Engineer: A tyrosine with two arginines nearby marks this site on a putative bacterial tRNA (cytidine(34)-2'-O)-methyltransferase.

The target is: MVRVVLVHPQIPPNTGAIARTCAATETELHLIEPLGFEISDRYLKRAGLDYWPYVKLTCHSSWEAFVEFSQAQGGRWVGFSKSGKTNYIQHAYEADDWLLFGCETAGLPPEIMEACSDILQIPIKQPKVRSFNLSVSVALGLFEARRQLGEI

The starting minibinder is: MTYEEYLELINDDFEDYFAEVLEDLIEEARRKGRRVSKRDVEEFAEEVPGDNEQQKEMFLFFVRDNHRRYRRYLLAL

Predicted complex (target, then binder):
Amino acid sequence: MVRVVLVHPQIPPNTGAIARTCAATETELHLIEPLGFEISDRYLKRAGLDYWPYVKLTCHSSWEAFVEFSQAQGGRWVGFSKSGKTNYIQHAYEADDWLLFGCETAGLPPEIMEACSDILQIPIKQPKVRSFNLSVSVALGLFEARRQLGEI
Amino acid sequence: MTYEEYLELINDDFEDYFAEVLEDLIEEARRKGRRVSKRDVEEFAEEVPGDNEQQKEMFLFFVRDNHRRYRRYLLAL
């Protein structure tokens, strides 16, 4: 099963909504510190409702800590960015893929993008729309991976 | 940060989040029979974790930019 990684998430309601999605799909959720909020944040808890006990949550103290953890587990790092060259539906997802999403202001750091096996983009047809909400981007990427892997 | 830097960072996700926070502050003050003070805004901003000075400053700019919209509920800044 693919795993969701948020790199330096900044907005508690987004992370709470993502946690709810991961709980519902039994998907591991990984957060890479620094975060823009404390885990006890009331807006984080509000957005995750009663579903927090079902979230397979791991917090990593740094990108370097995550690198060490993920390399011991194996799998590819697949980043999501507006600058990606691959449409997210054209990537051939594998069950041990790590799906990486960046922070709300700047997306994935360039050095993390360079370390990824591929960078995927989610197309926005209307050029006046700047971006999808982070939790929406996660859901789109996760469910395309699940569709391809026969988990839907 | 400068206001120009704020304008580069602010986006729809932050605006939605900050509006939710501000509306909560307004409701809390209303229950106490008062309007939201500059101190209330600053106290929330101080709760942002650690090295996230960026979000603290963004929230302060957000409140100032939206003061007219929420004028009935905010004391003068």
């Amino acid at each position: 099963m693919v795993r969701v990684v948020l790199v330096h998430p900044q907005i508690p309601p987004n992370t709470g909504a993502i946690a709810r999605t991961c709980a519902a799909t039994e998907t591991e959720l990984h957060l890479i510190e620094p975060l823009g909020f404390e885990i006890s944040d009331r807006y984080l808890k509000r957005a995750g409702l009663d579903y927090w006990p079902y979230v397979k949550l791991t917090c990593h103290s740094s990108w370097e800590a995550f690198v060490e953890f993920s390399q011991a587990q194996g799998g590819r790092w697949v980043g999501f960015s507006k600058s990606g060259k691959t449409n997210y539906i054209q990537h051939a997802y594998e069950a041990d893929d790590w799906l990486l999403f960046g922070c709300e202001t700047a997306g994935l750091p360039p050095e993390i993008m360079e370390a990824c096996s591929d960078i995927l983009q989610i197309p926005i047809k209307q050029p006046k729309v700047r971006s999808f909400n982070l939790s929406v981007s996660v859901a789109l990427g996760l469910f395309e991976a699940r569709r391809q892997l026969g988990e839907i | 940060m400068t206001y120009e830097e704020y304008l580069e960072l602010i986006n729809d996700d932050f605006e939605d989040y900050f509006a939710e926070v501000l509306e909560d502050l307004i409701e809390e003050a209303r229950r106490k029979g008062r309007r939201v003070s500059k101190r209330d805004v600053e106290e929330f901003a101080e709760e942002v974790p650690g090295d996230n000075e960026q979000q603290k400053e963004m929230f302060l700019f957000f409140v100032r930019d939206n003061h007219r919209r929420y004028r009935r509920y905010l004391l003068a800044l």

Analyst: That is target Tyr43, near Arg42 and Arg46, and binder helix 2 lies against it. All structures and binding outcomes here are predicted, not measured.

Engineer: What do p.Asp24Trp in binder helix 2 and p.Pro49Ile in helix 3 do?

Analyst: The pair is computed to be unfavorable. Trp24 rests against target Arg46, giving up aspartate's salt bridge there and its hydrogen bond to Tyr43. Ile49 loses proline's packing against target residues 36 to 38, and the binder shifts.

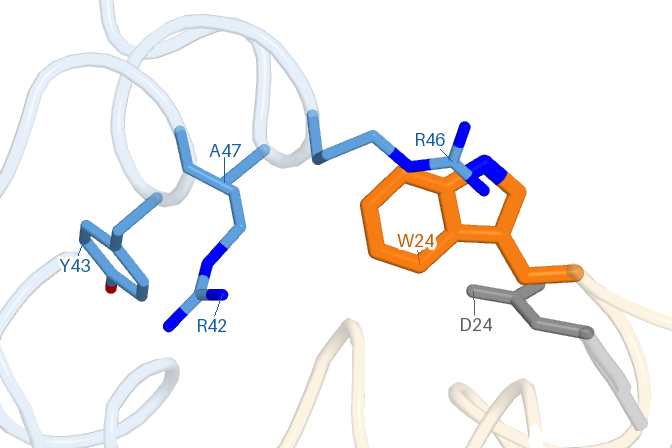
Binder change p.Asp24Trp (old side chain gray, new orange) beside target Arg42, Tyr43, Arg46 and Ala47 (blue). In every panel, a dashed line is a polar contact in that particular model; the description keeps to bonds found in a majority of the models.

Engineer: And p.Leu9Ile in helix 1, p.Glu20Asp and p.Val21Ser in helix 2, and p.Gln54Ile in helix 4?

Analyst: They are computed to be strongly unfavorable, with no reliable placement. Binder Glu20 and Val21 normally cover target Tyr43, which shorter side chains may do poorly.

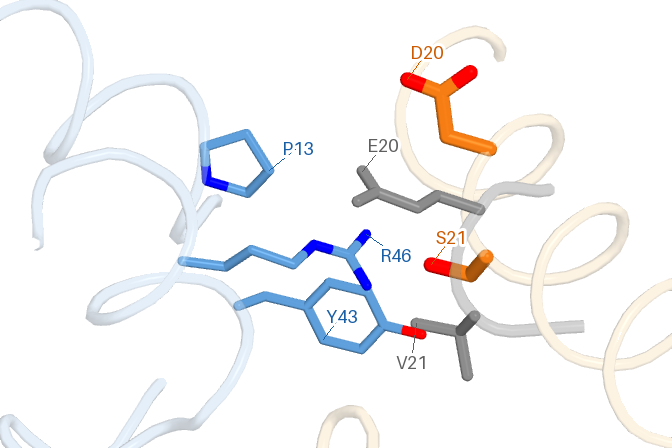
Changes p.Glu20Asp and p.Val21Ser beside target Pro13, Tyr43 and Arg46.

Engineer: What about p.Tyr17Gln, p.Glu20Ala and p.Asp24Gly, along helix 2?

Analyst: This variant is computed to be strongly unfavorable, and its position is uncertain. It removes the ring lying against target Ile11, Pro12, Pro13 and Tyr43, plus both acids paired with Arg46.

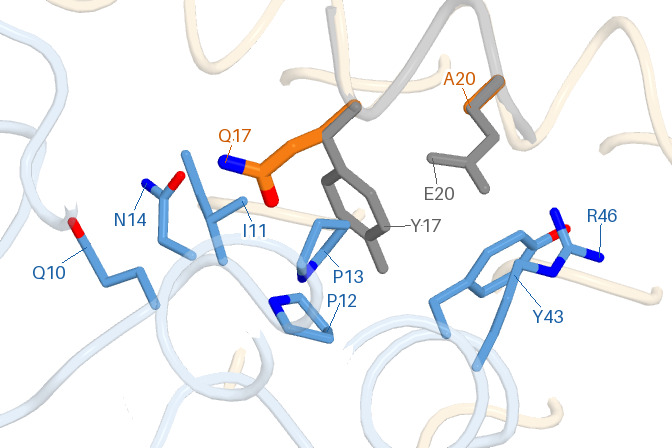
Changes p.Tyr17Gln and p.Glu20Ala, laid onto the reference pose, near target Pro13, Tyr43 and Arg46.

Engineer: How about p.Leu9Ser, p.Glu20Asp and, in helix 4, p.Gln55Tyr?

Analyst: Together they are computed to be strongly unfavorable. The original residues meet target Thr105, Arg46 and the Gln10 backbone, respectively. Without a trustworthy pose, the cause stays unclear.

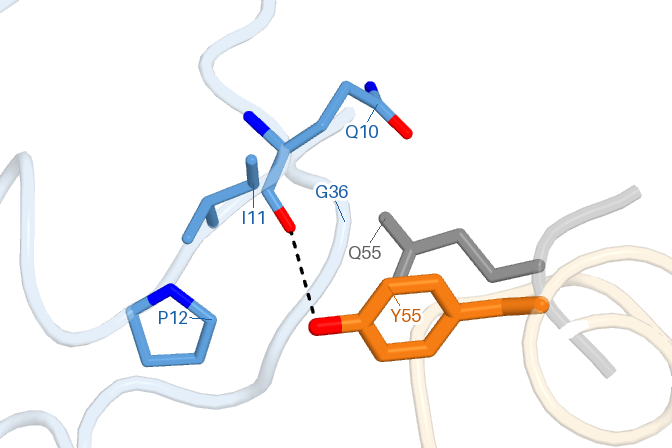
Change p.Gln55Tyr near target Gln10, Ile11, Pro12 and Gly36.

Engineer: And p.Asp13Tyr with p.Phe14Val, early in helix 2?

Analyst: That is computed to be strongly unfavorable, leaving no dependable complex. Binder Asp13 hydrogen-bonds to target Asn14, Asn133 and the Leu134 backbone, a network tyrosine probably cannot reproduce. Valine also offers target Ile11 less surface than phenylalanine.

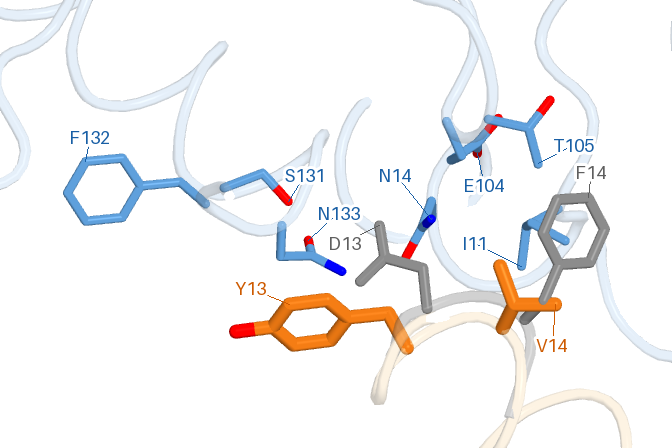
Changes p.Asp13Tyr and p.Phe14Val near target Ile11, Asn14, Thr105 and Asn133.

Engineer: What of p.Ala29Gln in helix 2, p.Gln55His, and the loop changes p.Asp51Lys and p.Ala76Ile?

Analyst: The set is computed to be favorable and becomes the reference. His55 trades a backbone hydrogen bond for packing against target Gln10 and Gly36. Lys51 grazes target Glu38, where a positive charge may suit better. Gln29 and Ile76 make no lasting contact, and binder Phe14 and Pro49 lose some packing. No single change can take the credit.

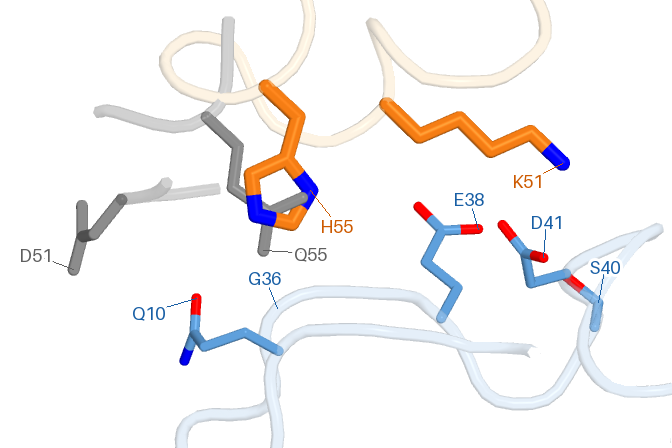
Changes p.Gln55His and p.Asp51Lys near target Gln10, Gly36, Glu38 and Ser40.

Engineer: How does p.Tyr17Trp with p.Asp24Gln compare?

Analyst: It is computed to be unfavorable. Trp17 keeps target Ile11, Pro12 and Pro13 but loses Tyr43. Neutral Gln24 still forms hydrogen bonds, but not the reference's salt bridges to target Arg42 and Arg46. Binder Asp12 and Glu20 lose their bridges too.

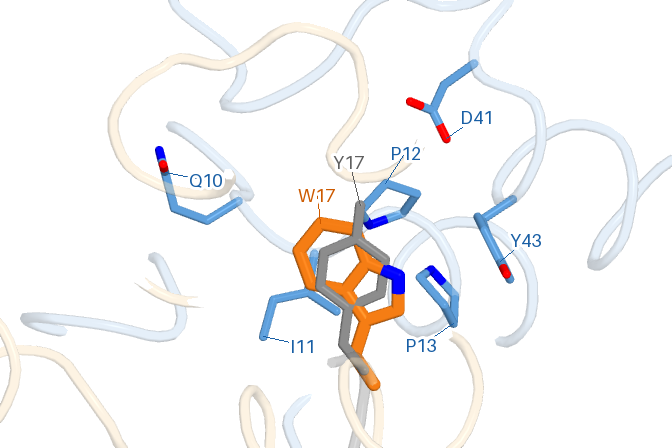
Change p.Tyr17Trp beside target Ile11, Pro12, Pro13 and Tyr43.

Engineer: And p.Phe14Glu, p.Tyr17Met and p.Glu28Ile, all in helix 2?

Analyst: These are computed to be strongly unfavorable, with no credible docking. Both rings against target Ile11 go, as does an acid paired with Arg42. Glutamate is probably ill suited to that nonpolar patch.

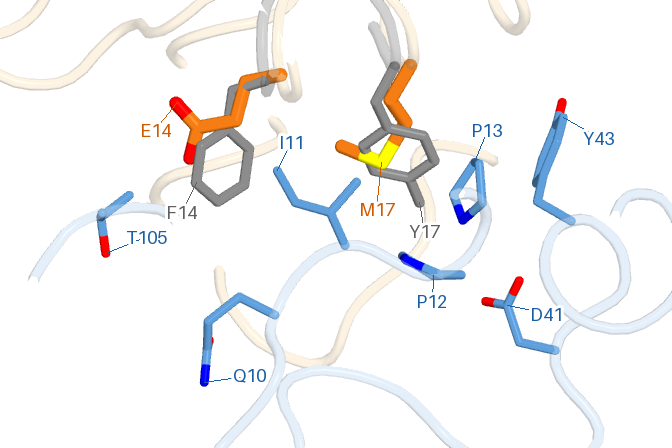
Changes p.Tyr17Met and p.Phe14Glu near target Ile11, Pro13, Tyr43 and Thr105.

Engineer: What about p.Leu9Pro, p.Phe14Met and, in helix 3, p.Phe44Ile?

Analyst: The combination is computed to be strongly unfavorable. Binder positions 9 and 14 both let go of target Thr105, Ile44 only grazes Arg42, and contacts with target Gly36 disappear. Proline may also distort helix 1.

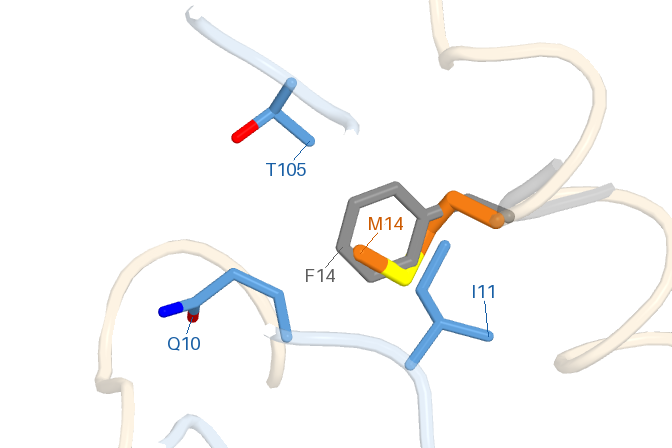
Change p.Phe14Met beside target Gln10, Ile11 and Thr105.

Engineer: And p.Val21Phe alone?

Analyst: It is computed to be strongly unfavorable. Either side chain lies against target Tyr43, so the contacts don't explain it. The ring may simply be too large.

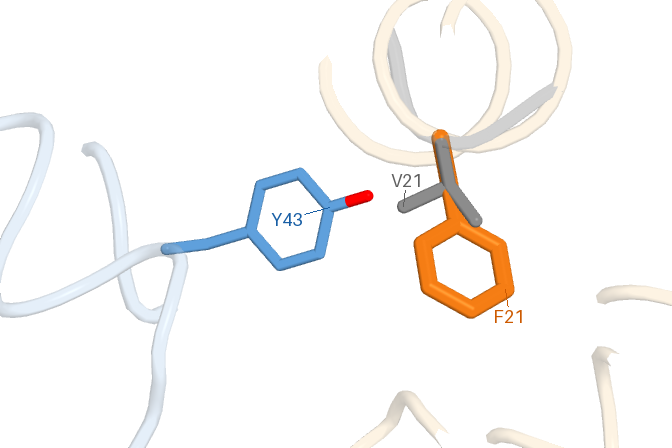
Change p.Val21Phe beside target Tyr43.

Engineer: What does p.Asp24Gln do by itself?

Analyst: Alone, it is computed to be strongly unfavorable. A hydrogen bond to target Arg46 replaces the salt bridges and the Tyr43 contacts, suggesting that aspartate's charge and short reach matter here.

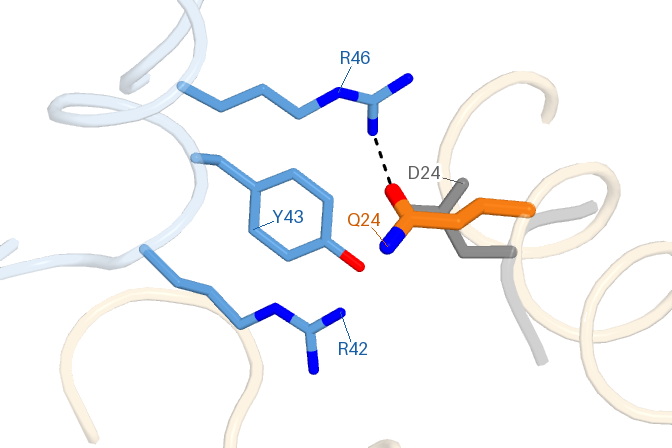
Change p.Asp24Gln beside target Arg42, Tyr43 and Arg46.

Engineer: How about p.Phe14Tyr, p.Glu20Ile, p.Val21Ala and p.Asp24Ser?

Analyst: That variant is computed to be strongly unfavorable. Tyr14 keeps phenylalanine's contacts, but Ile20 and Ala21 scarcely reach target Tyr43. Ser24 hydrogen-bonds to target Arg46, which loses both its acidic partners.

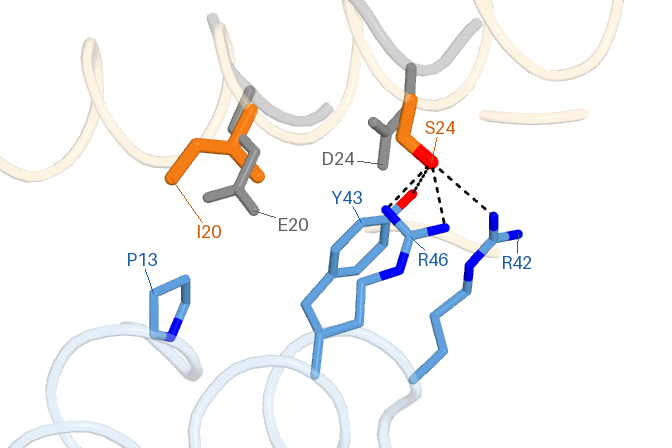
Changes p.Asp24Ser and p.Glu20Ile near target Pro13, Arg42, Tyr43 and Arg46.

Engineer: And p.Phe14Tyr with p.Glu42Lys and p.Phe44Trp, those two in helix 3?

Analyst: This is computed to be favorable, and all three enter the reference. Tyr14 still meets target Ile11 and Thr105, Trp44 still only brushes target Arg42 and Tyr43, and binder Lys42 has no stable partner. Binder Glu28 loses its salt bridge and His55 some packing, so the contacts don't explain the gain.

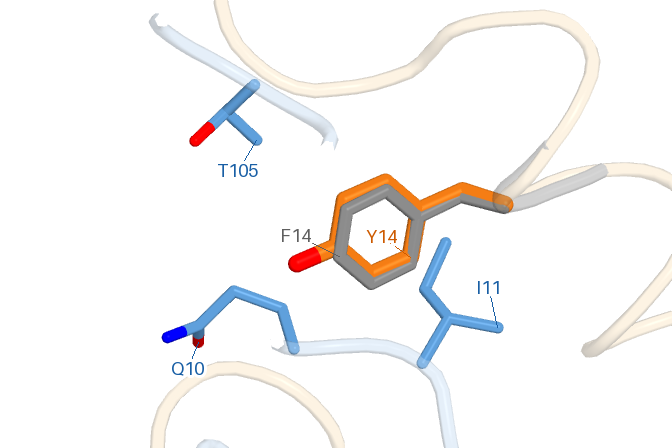
Change p.Phe14Tyr beside target Gln10, Ile11 and Thr105.

Engineer: What of p.Phe62Trp and p.His67Arg in helix 4?

Analyst: The pair is computed to be favorable and is carried forward. Neither position holds a target contact before or after, so any benefit may come through the binder's own fold.

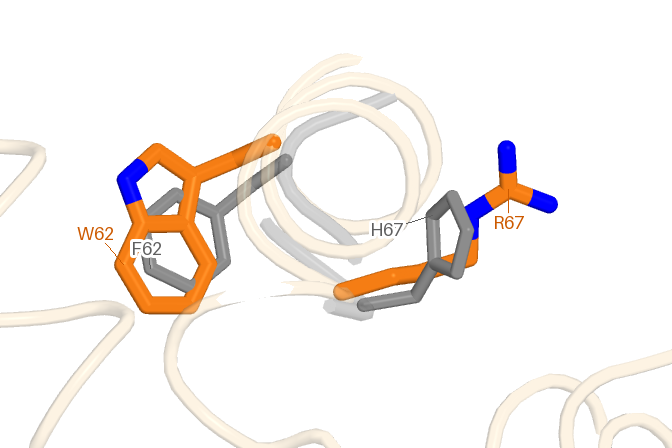
Changes p.Phe62Trp and p.His67Arg, with no target residue close enough to draw.

Engineer: And p.Asp12Asn, p.Tyr14Gln and p.Glu20Asp in helix 2?

Analyst: They are computed to be strongly unfavorable. Asn12 loses the salt bridge to target Arg130, and Gln14 loses target Thr105. Asp20 keeps its charge but no longer pairs with target Arg46, probably because it is too short.

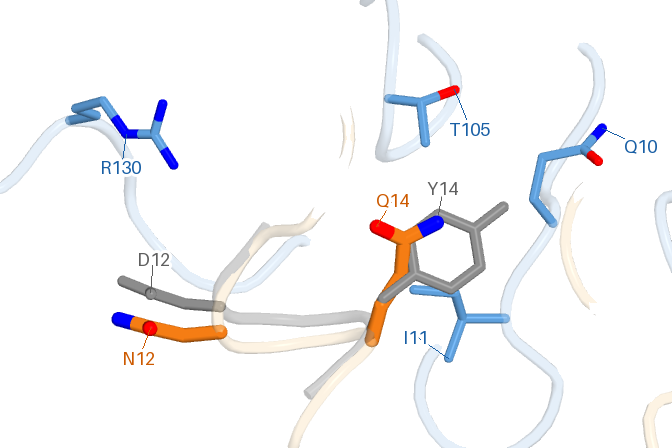
Changes p.Tyr14Gln and p.Asp12Asn near target Gln10, Ile11, Thr105 and Arg130.

Engineer: How does p.Tyr14Asp with p.Asp24Ala fare?

Analyst: It is computed to be strongly unfavorable, with no convincing binding mode. An acid replaces the ring against target Ile11, while alanine can neither hydrogen-bond to target Tyr43 nor pair with Arg46 as aspartate does.

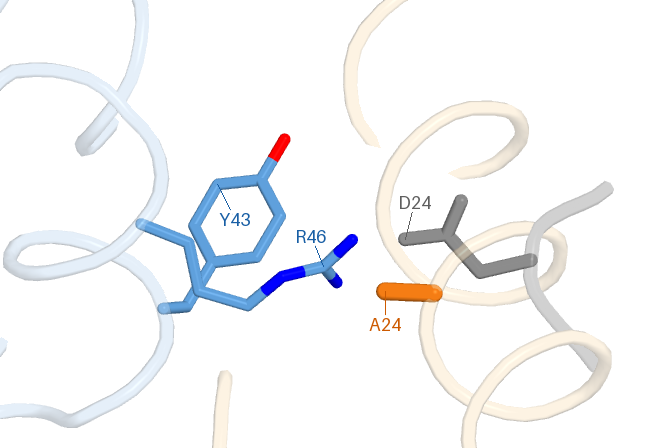
Change p.Asp24Ala beside target Tyr43 and Arg46.

Engineer: And p.Pro49Met in helix 3?

Analyst: That change is computed to be favorable and joins the reference. Neither proline nor methionine holds a target contact now, but binder Glu47 gains a salt bridge to target Arg42. Removing proline may let the helix adjust.

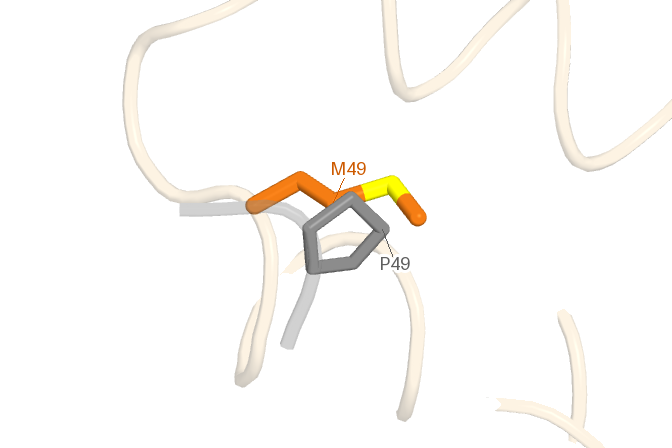
Change p.Pro49Met, with no target residue close enough to draw.

Engineer: What about p.Val21Arg?

Analyst: It is computed to be strongly unfavorable. Arg21 still meets target Tyr43 but brings positive charge near Arg46, probably repelling it. Binder Tyr17 and Glu20 both come off Tyr43, and Glu20 loses its salt bridge.

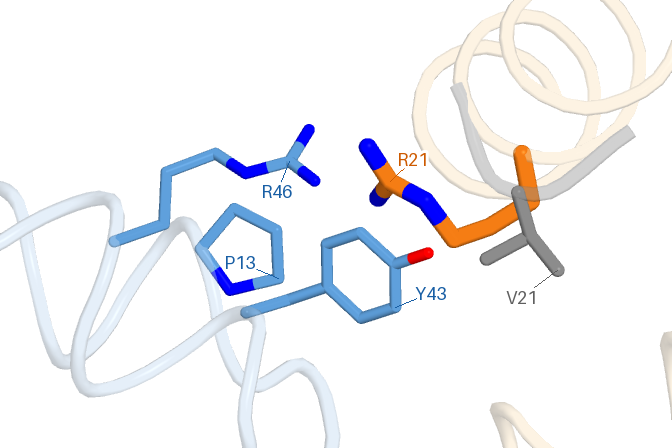
Change p.Val21Arg beside target Pro13, Tyr43 and Arg46.

Engineer: And p.Tyr17Leu with p.Glu20Trp?

Analyst: Together they are computed to be strongly unfavorable, and the binder cannot be placed reliably. Leucine probably covers target Pro12 and Pro13 less well than a ring, and tryptophan cannot form a salt bridge with target Arg46.

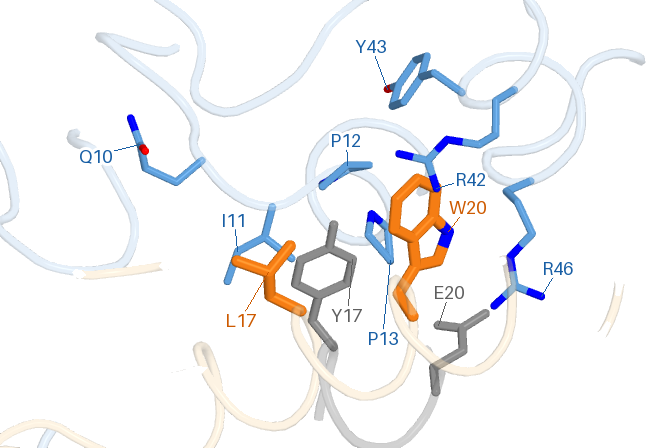
Changes p.Tyr17Leu and p.Glu20Trp near target Pro12, Pro13, Tyr43 and Arg46.

Engineer: Which design comes out best?

Analyst: The one carrying p.Phe14Tyr, p.Ala29Gln, p.Glu42Lys, p.Phe44Trp, p.Pro49Met, p.Asp51Lys, p.Gln55His, p.Phe62Trp, p.His67Arg and p.Ala76Ile. It is computed to be far more favorable than the start, with a confidently predicted interface.

Its sequence is: MTYEEYLELINDDYEDYFAEVLEDLIEEQRRKGRRVSKRDVKEWAEEVMGKNEQHKEMFLFWVRDNRRRYRRYLLIL

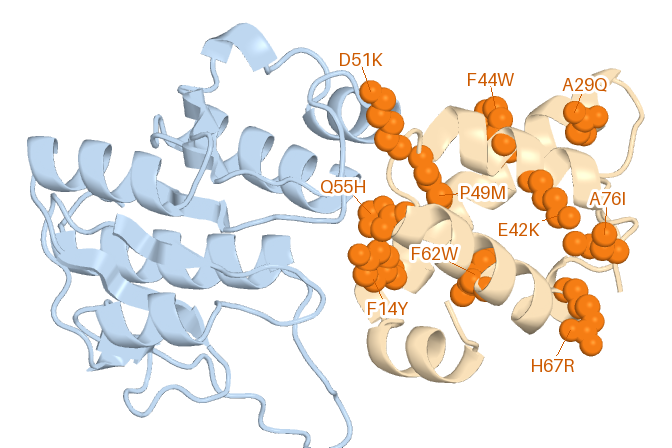
The final complex, target pale blue and binder pale orange, with side chains that differ from the start as orange spheres.

Engineer: So what does this target want from a binder?

Analyst: The predictions favor an acidic, aromatic face on helix 2. Binder Asp12 pairs with target Arg130, and binder Asp13 hydrogen-bonds to target Asn14 and Asn133. Rings at binder positions 14 and 17 cover the patch around target Ile11. Binder Glu20, a compact Val21 and Asp24 surround target Tyr43, with both acids reaching Arg46. Of these positions, only 21 and 24 are tested singly.

At the edges, the favored design sets binder Glu47 against target Arg42, and binder His55 against target Gln10 and Gly36. The predicted gains come with changes mostly outside helix 2, often without direct contact. The predictions disfavor neutralizing the central acids, shortening Glu20, removing either ring, or putting bulk or positive charge at position 21.